# Fitting an antibody to a PadR domain

Let's begin with a lysine. It sat on a loop of our target, a Cytophagales protein containing the N-terminal domain of a PadR transcription regulator, and its positive charge met glutamates from the heavy chain of an antibody Fv. Nothing here was measured: every structure and outcome was computed.

The target: MKKLKLGAFEELVLLTTGVLQDNAYGVTIKLELEEQLNKSISLGALYSALQRLEEKGWVNSRIGGITEKQGGRRKQYFDITKEGMSILDEVRAMRNSLFDRLPQAKINLIKP

The starting antibody: VH: QVQLQESGPGLVKPSETLSLTCTVSGFSAWYFAIHWVRQAPGKGLEWLGVIEPDRSTYYNTPFTSRLTISVDTSKNQFSLKLSSVTAADTAVYYCARELTDSLDHWGQGTLVTVSS VL: EIVLTQSPDFQSVTPKEKVTITCRASQSVGTSLHWYQQKPDQSPKLLIKHASTLESGIPSRFSGSGSGTDFTLTINSLEAEDAATYYCQQGEDSPLTFGQGTKLEIK

The two are predicted to dock like this:
């Protein structure tokens, strides 16, 4: 069975996690996404996406950062897995294949 | 190419406020936690505190009443202020970048002497 | 607060020898234990992160091991440039703490 279901938001979260490498945790992923999308991202939606990505085996999580006595600063870090990299490559290849079949005249109308 | 550079006055009088700046390059102050650590001459390393990407600050207990850490992300600059200094605050002061609870890059340090 | 105790405090060593430095934590830090090298008049440099992971650019003669409370930094075949003070640091619990340091000198 193929795992073809990677939602658009999940894809952005997975890409951002990979881009941030060793420095990917809730706050940094949110900050990077908000900068790229130029809009606010809810932490709740972000953690839901990360949980789904972890359940699919596309990210691993680990605990890091220094615990604060009065409110913990312990960070849950996320690392993209080999499988996560693979699904990103598959989705990109499929999208590129379809894009490359668009008529060239219609592409020119949108002027990149 | 990650670089951190501390700057500030080398001499501070007792009871005054020690004020230091850490200028960073090769990464964005927006995305990284920065720690301050000091080292008294001939002594070990002492953690002072940290500022997170969300601007939350956490200070080592002995310093909670005297220490302020802040950031100006538009200038890629972090600041440390330590009030009411004494000779015991004479040290080399470092800023350092956190990656997964380790400090992967350090500034060269700046010596601050507290003396009349 | 988690106290880190290093052993020995000081060691004079001959080049090419194997050197072992230990760090004992007062309570478990899992694998959140890191090693730094500080040469005279320089800032600390990260050598080993998360007990055993060698930082990029650090020579393979350095290695780390351990988990929980007992950790070891090993230098296989010491070189003259390894004369420095070595610190362990835990990142498991606030405040972040360092060991007292181990000074290595060349005989």
């Amino acid at each position: 069975m193929k795992k073809l279901k990677l939602g658009a938001f999940e894809e952005l979260v997975l890409l951002t996690t990979g881009v941030l490498q060793d420095n990917a945790y809730g706050v940094t992923i949110k900050l990077e996404l908000e900068e790229q999308l130029n809009k606010s991202i809810s932490l709740g939606a972000l953690y839901s996406a990360l949980q789904r990505l972890e359940e699919k085996g596309w990210v691993n999580s680990r605990i890091g950062g220094i615990t604060e006595k009065q409110g913990g600063r312990r960070k849950q870090y996320f690392d993209i897995t080999k499988e996560g990299m693979s699904i990103l490559d598959e989705v990109r290849a499929m999208r590129n294949s379809l894009f490359d079949r668009l008529p060239q005249a219609k592409i020119n109308l949108i002027k990149p | 190419q990650v670089q951190l550079q501390e700057s500030g006055p080398g001499l501070v009088k007792p009871s005054e406020t020690l004020s230091l700046t850490c200028t960073v390059s090769g990464f964005s102050a927006w995305y990284f936690a920065i720690h301050w650590v000091r080292q008294a001459p001939g002594k070990g390393l002492e953690w002072l505190g940290v500022i997170e990407p969300d601007r939350s600050t956490y200070y080592n207990t002995p310093f909670t009443s005297r220490l302020t850490i802040s950031v100006d992300t538009s200038k890629n600059q972090f600041s440390l202020k330590l009030s009411s200094v004494t000779a015991a605050d004479t040290a080399v002061y470092y800023c350092a970048r956190e990656l997964t609870d380790s400090l992967d890059h350090w500034g060269q340090g700046t010596l601050v002497t507290v003396s009349s | 607060e988690i106290v880190l105790t290093q052993s020995p405090d000081f060691q004079s060593v001959t080049p090419k020898e194997k050197v072992t430095i230990t760090c004992r934590a007062s309570q478990s830090v899992g694998t959140s234990l890191h090693w730094y090298q500080q040469k005279p008049d320089q800032s600390p440099k990260l050598l080993i992160k998360h007990a055993s992971t060698l930082e990029s650019g650090i020579p393979s003669r350095f290695s780390g091991s351990g988990s929980g409370t007992d950790f070891t930094l090993t230098i296989n075949s010491l070189e003259a440039e390894d004369a420095a003070t070595y610190y362990c640091q835990q990142g498991e619990d606030s405040p972040l703490t360092f060991g007292q340091g181990t000074k290595l000198e060349i005989k």

Numbering ran sequentially along each chain, making that lysine target Lys75 and its partners heavy-chain Glu52 and Glu98. Each trial was built on the best design so far and compared with it.

## 1. Heavy-chain Phe32Leu and Asp54Phe, light-chain Gly91Ile

Together, heavy-chain Phe32Leu and Asp54Phe and light-chain Gly91Ile reduced predicted binding. The original phenylalanine had rested on target Asn23, the aspartate had grazed target Val27, and the glycine had brushed target Gly65 and Ile66. The variant could not be placed reliably, and no single change could be blamed.

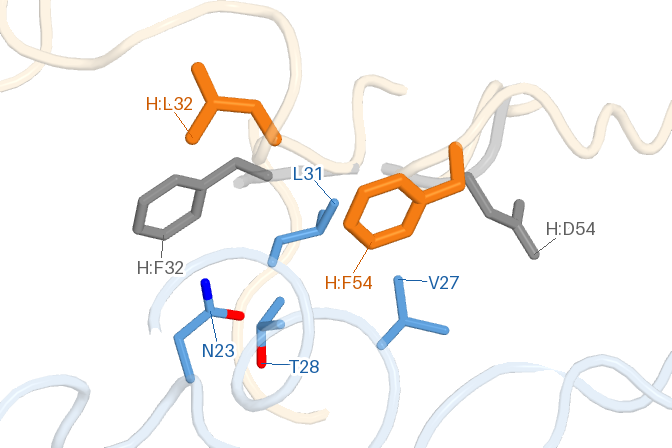
Heavy-chain Asp54Phe and Phe32Leu laid onto the earlier pose, with old side chains gray, new ones orange, and target Asn23, Val27, Thr28 and Leu31 blue. Dashes in these pictures mark polar contacts in a single prediction; only those that persist from model to model count as bonds in the text.

## 2. Light-chain Lys49Arg

Light-chain Lys49Arg was predicted to be harmless. This framework lysine had only skimmed target Asp22, and arginine found no lasting partner, so little seemed to be at stake. Lysine stayed.

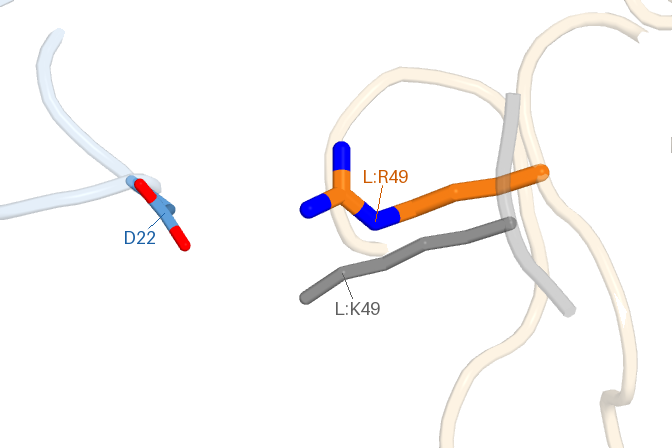
Light-chain Lys49Arg with target Asp22.

## 3. Heavy-chain Pro53Tyr

Heavy-chain Pro53Tyr was expected to hurt badly. Proline, in CDR-H2, had lain against target Tyr25, while the variant had no dependable pose. Proline is compact and restrains the backbone, so both fit and loop shape may have suffered.

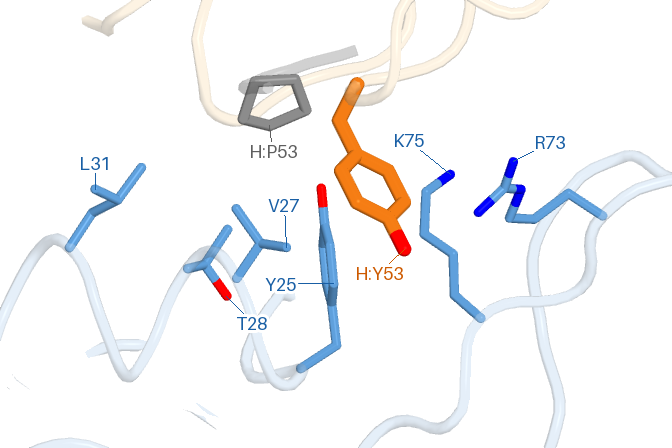
Heavy-chain Pro53Tyr among target residues including Tyr25, Val27 and Thr28.

## 4. Heavy-chain Asp54Tyr

Next door, heavy-chain Asp54Tyr was predicted to be harmful. Aspartate had just reached target Val27. You might think a ring would suit that greasy neighbor, but no convincing complex emerged, perhaps for lack of room.

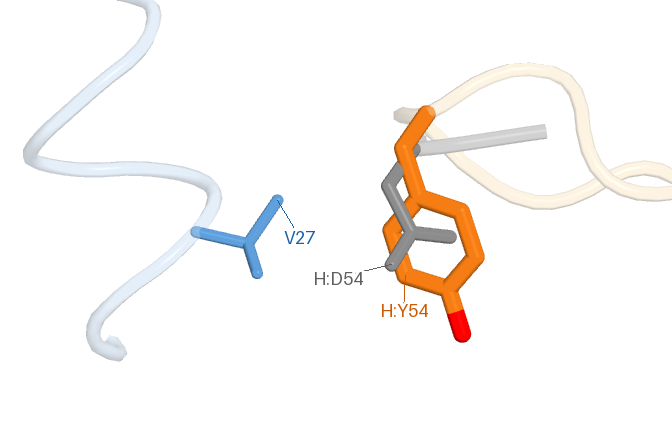
Heavy-chain Asp54Tyr beside target Val27.

## 5. Heavy-chain Ala33Tyr

With heavy-chain Ala33Tyr, predicted binding was greatly reduced. This CDR-H1 alanine had lightly touched target Lys75, our opening lysine. The new arrangement was uncertain, but a large ring could plausibly have crowded the salt bridges there.

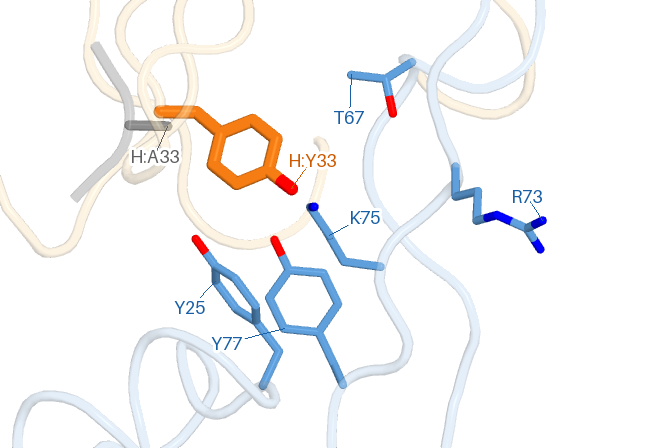
Heavy-chain Ala33Tyr with target residues including Tyr25, Lys75 and Tyr77.

## 6. Light-chain Ser94Tyr

Light-chain Ser94Tyr improved predicted binding and was carried forward. Serine, in CDR-L3, had leaned on target Glu68 and shared a backbone hydrogen bond with target Thr67. Tyrosine instead lay against target Arg73, and the antibody shifted, letting light-chain Gly91 hydrogen-bond to that arginine through its backbone while light-chain Leu96 pressed against it.

In exchange, heavy-chain Tyr58 and Asp101 left target Glu68 and Gly65, respectively, and light-chain Glu92 lost its backbone hydrogen bond to target Arg74. The ring's broad packing surface may have helped outweigh those losses.

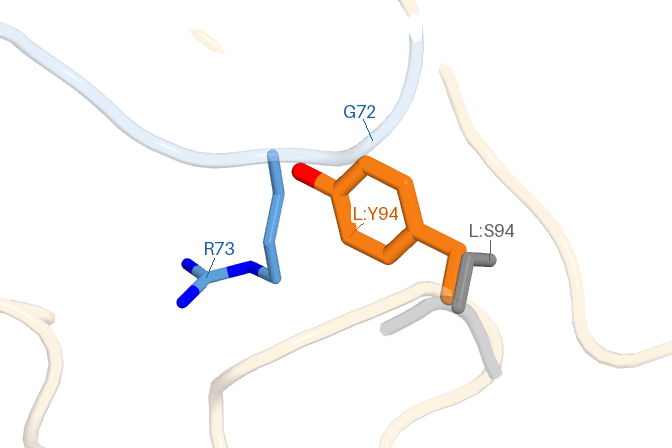
Light-chain Ser94Tyr near target Gly72 and Arg73, with the old antibody laid onto the new pose.

## 7. Heavy-chain Leu99Asp

Heavy-chain Leu99Asp was predicted to be very harmful. Leucine, in CDR-H3, had nestled against target Asp22 and Asn23. The variant gave no trustworthy pose, but a shorter, negative side chain probably sacrificed packing and may also have repelled target Asp22.

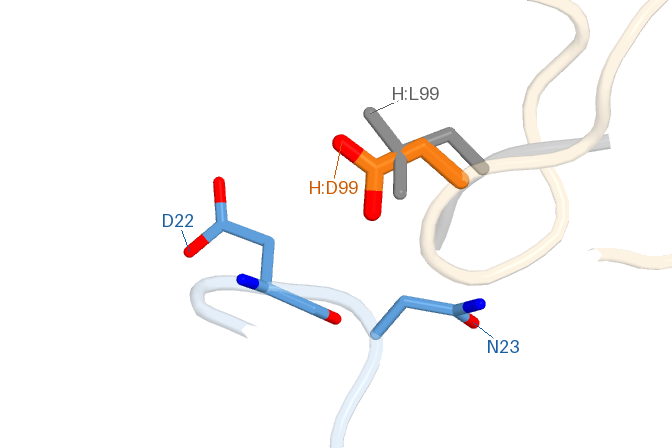
Heavy-chain Leu99Asp with target Asp22 and Asn23.

## 8. Heavy-chain Asp101Ser

Heavy-chain Asp101Ser left predicted binding essentially unchanged and was not kept. Aspartate had by now formed a salt bridge with target Arg73, whereas serine touched target Ile66. The antibody moved, giving up further contacts with target Arg73 but gaining others with target Thr67, Glu68 and Tyr77. Apparently the trade was even.

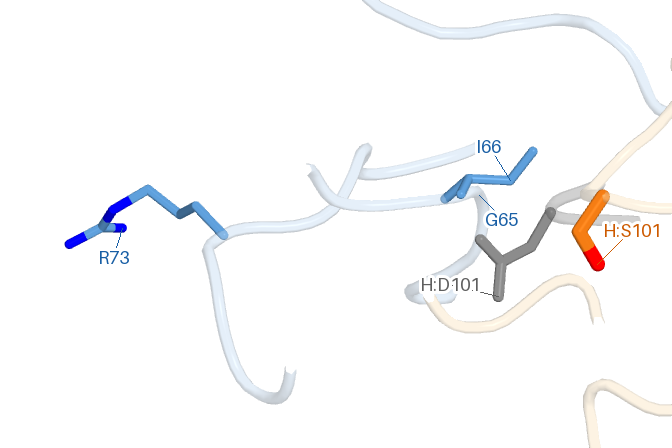
Heavy-chain Asp101Ser near target Gly65, Ile66 and Arg73.

## 9. Heavy-chain Leu99Tyr

Heavy-chain Leu99Tyr sharply reduced predicted binding. Where leucine had fitted against target Asp22 and Asn23, tyrosine left the docking unresolved. Since it added no charge, its size or shape was the likelier problem.

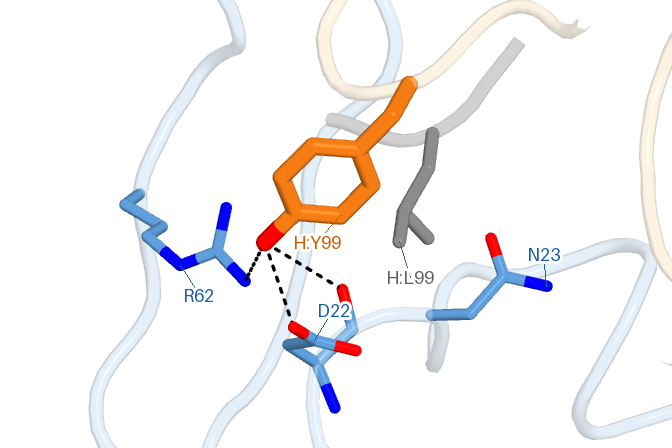
Heavy-chain Leu99Tyr beside target Asp22, Asn23 and Arg62.

## 10. Heavy-chain Thr100Lys

Heavy-chain Thr100Lys was expected neither to help nor to hurt, so threonine stayed. That CDR-H3 threonine had rested on target Asp22. Lysine added a salt bridge to it and reached target Tyr77, but also brought its positive charge near target Arg62. Repulsion may have cancelled the gains.

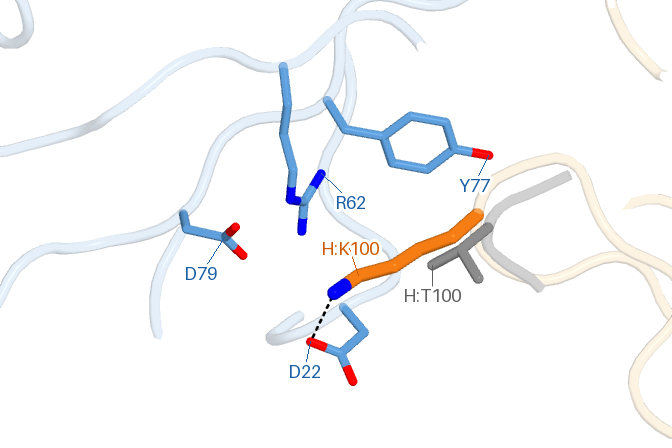
Heavy-chain Thr100Lys with target Asp22, Arg62, Tyr77 and Asp79.

## 11. Heavy-chain Thr100Arg

Heavy-chain Thr100Arg was predicted to be helpful and joined the best design so far. Arginine preserved threonine's contact with target Asp22, lay along target Tyr77 and formed a salt bridge with target Asp79. Its flat tip spreads out the charge, which may have suited this acidic, aromatic patch while avoiding lysine's close approach to target Arg62.

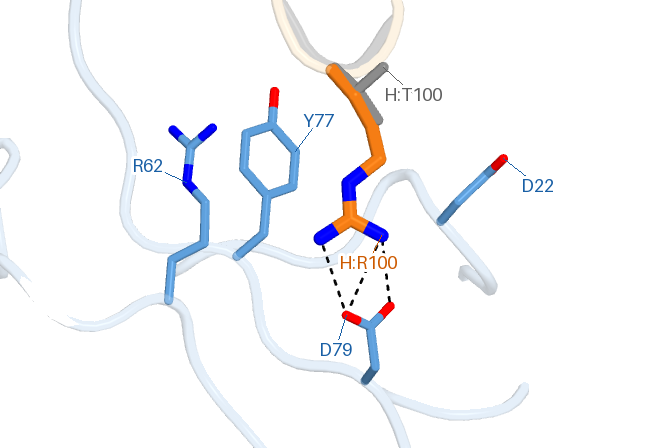
Heavy-chain Thr100Arg with target Asp22, Arg62, Tyr77 and Asp79.

## 12. Heavy-chain Leu99Gln

Heavy-chain Leu99Gln was expected to hurt a great deal. Glutamine retained leucine's contact with target Asp22 but lost target Asn23, while heavy-chain Tyr58 picked up target Gly72. With acidic, aromatic and now neutral polar replacements all faring poorly, leucine's branched, nonpolar shape seemed to be what mattered.

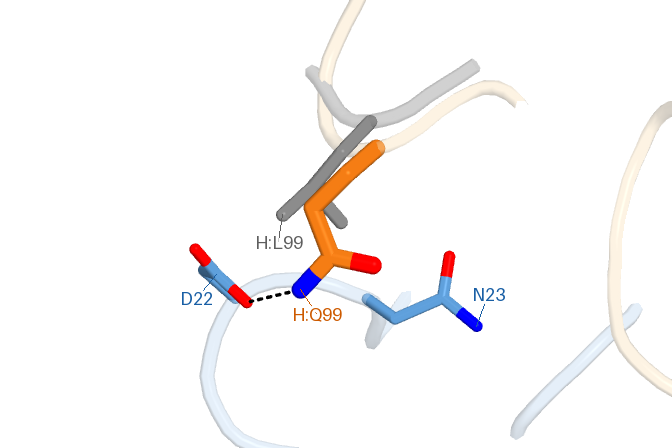
Heavy-chain Leu99Gln beside target Asp22 and Asn23.

## 13. Light-chain Asp93Gly

After light-chain Asp93Gly, predicted binding was about unchanged. Aspartate had merely grazed target Arg73, and glycine made no persistent contact, suggesting that this side chain contributed little in that pose. Aspartate remained.

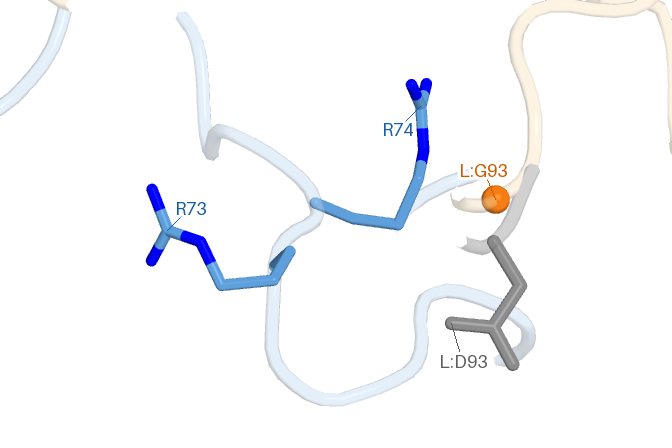
Light-chain Asp93Gly near target Arg73 and Arg74.

## 14. Heavy-chain Arg100Val

Heavy-chain Arg100Val was predicted to be harmful. Valine still met target Asp22 and Tyr77, but could not replace arginine's salt bridge to target Asp79. Packing alone apparently fell short of what a long, charged side chain offered.

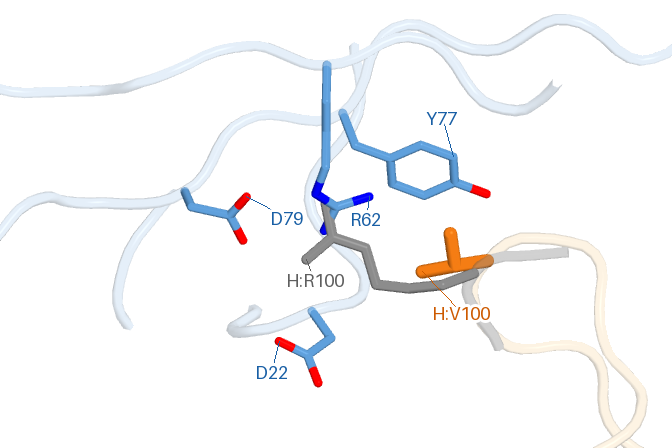
Heavy-chain Arg100Val with target Asp22, Arg62, Tyr77 and Asp79.

## 15. Heavy-chain Tyr58Phe and Arg100Lys, light-chain Thr53Ile

Combining heavy-chain Tyr58Phe and Arg100Lys with light-chain Thr53Ile reduced predicted binding. Phenylalanine lost tyrosine's faint touch on target Gly71 and Gly72, and light-chain position 53 had no regular partner before or after.

Lysine kept arginine's packing and formed salt bridges with target Asp22 and Asp79, but again approached target Arg62. So reaching target Asp79 was no guarantee. Repulsion may have contributed, although the changes could not be separated.

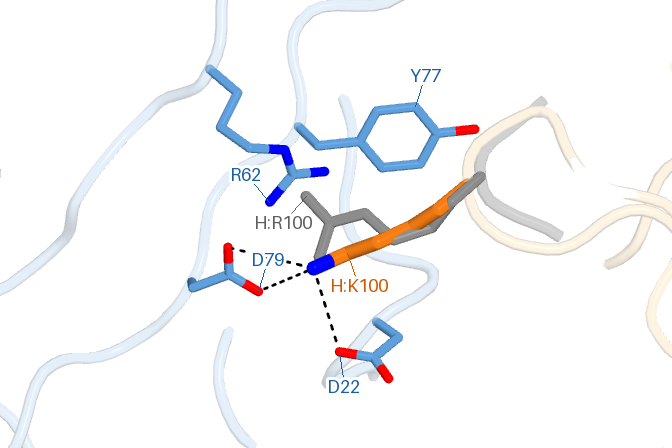
Heavy-chain Arg100Lys with target Asp22, Arg62, Tyr77 and Asp79.

## 16. Heavy-chain Phe32Leu

Now made alone, heavy-chain Phe32Leu was expected to hurt. Phenylalanine had covered target Asn23, whereas leucine held no stable contact, and the pose moved. The flat ring probably offered a reach that leucine lacked.

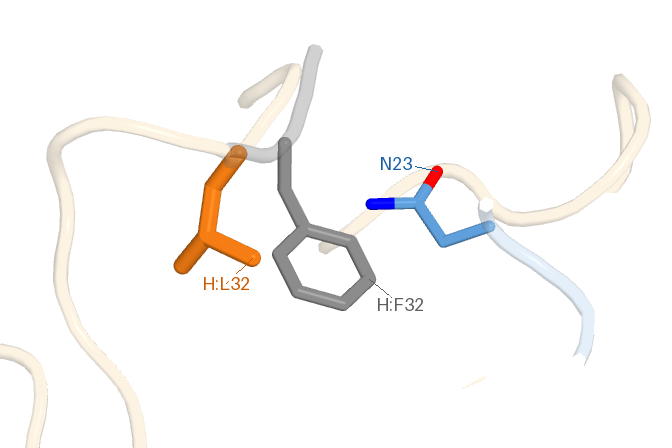
Heavy-chain Phe32Leu beside target Asn23.

## 17. Heavy-chain Trp30Arg and Tyr31Leu, light-chain Ser32Asn

With heavy-chain Trp30Arg and Tyr31Leu and light-chain Ser32Asn, predicted binding was greatly improved, and all three were kept. Tryptophan had leaned on Leu31 in a target helix. Arginine instead formed a salt bridge with target Glu32 and lay against target Glu35. The new leucine gave up tyrosine's contacts with target Leu31 and Glu32 but preserved the backbone hydrogen bond to target Asn23. Asparagine just brushed target Gly65, where serine had had no steady partner.

As the antibody resettled, heavy-chain Arg100 gained a salt bridge to target Asp22, and heavy-chain Asp101 hydrogen-bonded to target Tyr77 and the backbone of target Gly65. Matching the helix's negative charge was a plausible explanation, but the credit belonged to the changes as a group.

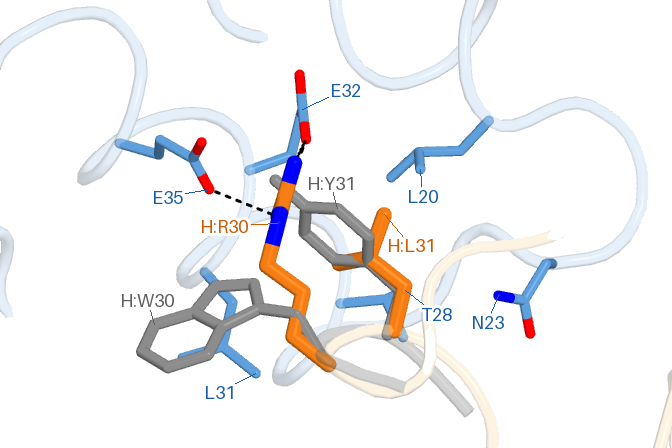
Heavy-chain Trp30Arg and Tyr31Leu with target residues including Asn23, Leu31, Glu32 and Glu35.

## What the target wanted

That last variant was the best overall, with a confidently modelled interface and predicted binding greatly improved over the start. It carried heavy-chain Trp30Arg, Tyr31Leu and Thr100Arg, plus light-chain Ser32Asn and Ser94Tyr.

Its sequence: VH: QVQLQESGPGLVKPSETLSLTCTVSGFSARLFAIHWVRQAPGKGLEWLGVIEPDRSTYYNTPFTSRLTISVDTSKNQFSLKLSSVTAADTAVYYCARELRDSLDHWGQGTLVTVSS VL: EIVLTQSPDFQSVTPKEKVTITCRASQSVGTNLHWYQQKPDQSPKLLIKHASTLESGIPSRFSGSGSGTDFTLTINSLEAEDAATYYCQQGEDYPLTFGQGTKLEIK

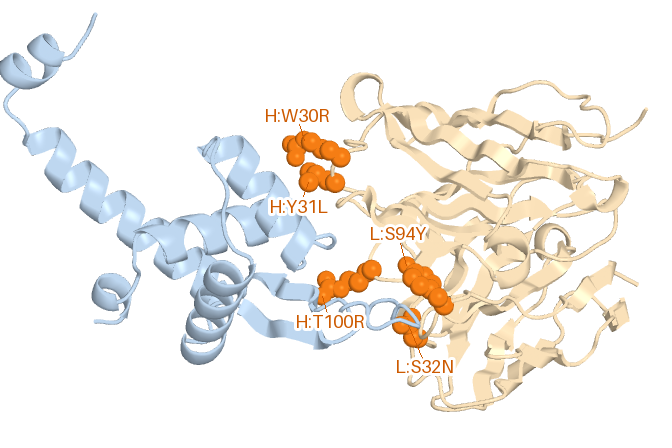
The whole final complex, with the target pale blue, the antibody pale orange, and side chains that differed from the start as orange spheres.

So what should you take away? First, the predictions favored complementary charge. Heavy-chain Glu52 and Glu98 held target Lys75, and light-chain Glu92 and Asp93 paired with target Arg74. Arginine was preferred at heavy-chain position 100, bridging target Asp22 and Asp79, and the best combination set heavy-chain Arg30 against the acidic helix.

Second, they favored particular shapes: heavy-chain Leu99 and Phe32 against target Asn23, and a ring at light-chain position 94, which finally rested on target Ile66 and Glu68.

And they argued against replacing heavy-chain Leu99, trimming heavy-chain Phe32 or Arg100, or putting bulky rings in place of the compact heavy-chain Ala33, Pro53 and Asp54.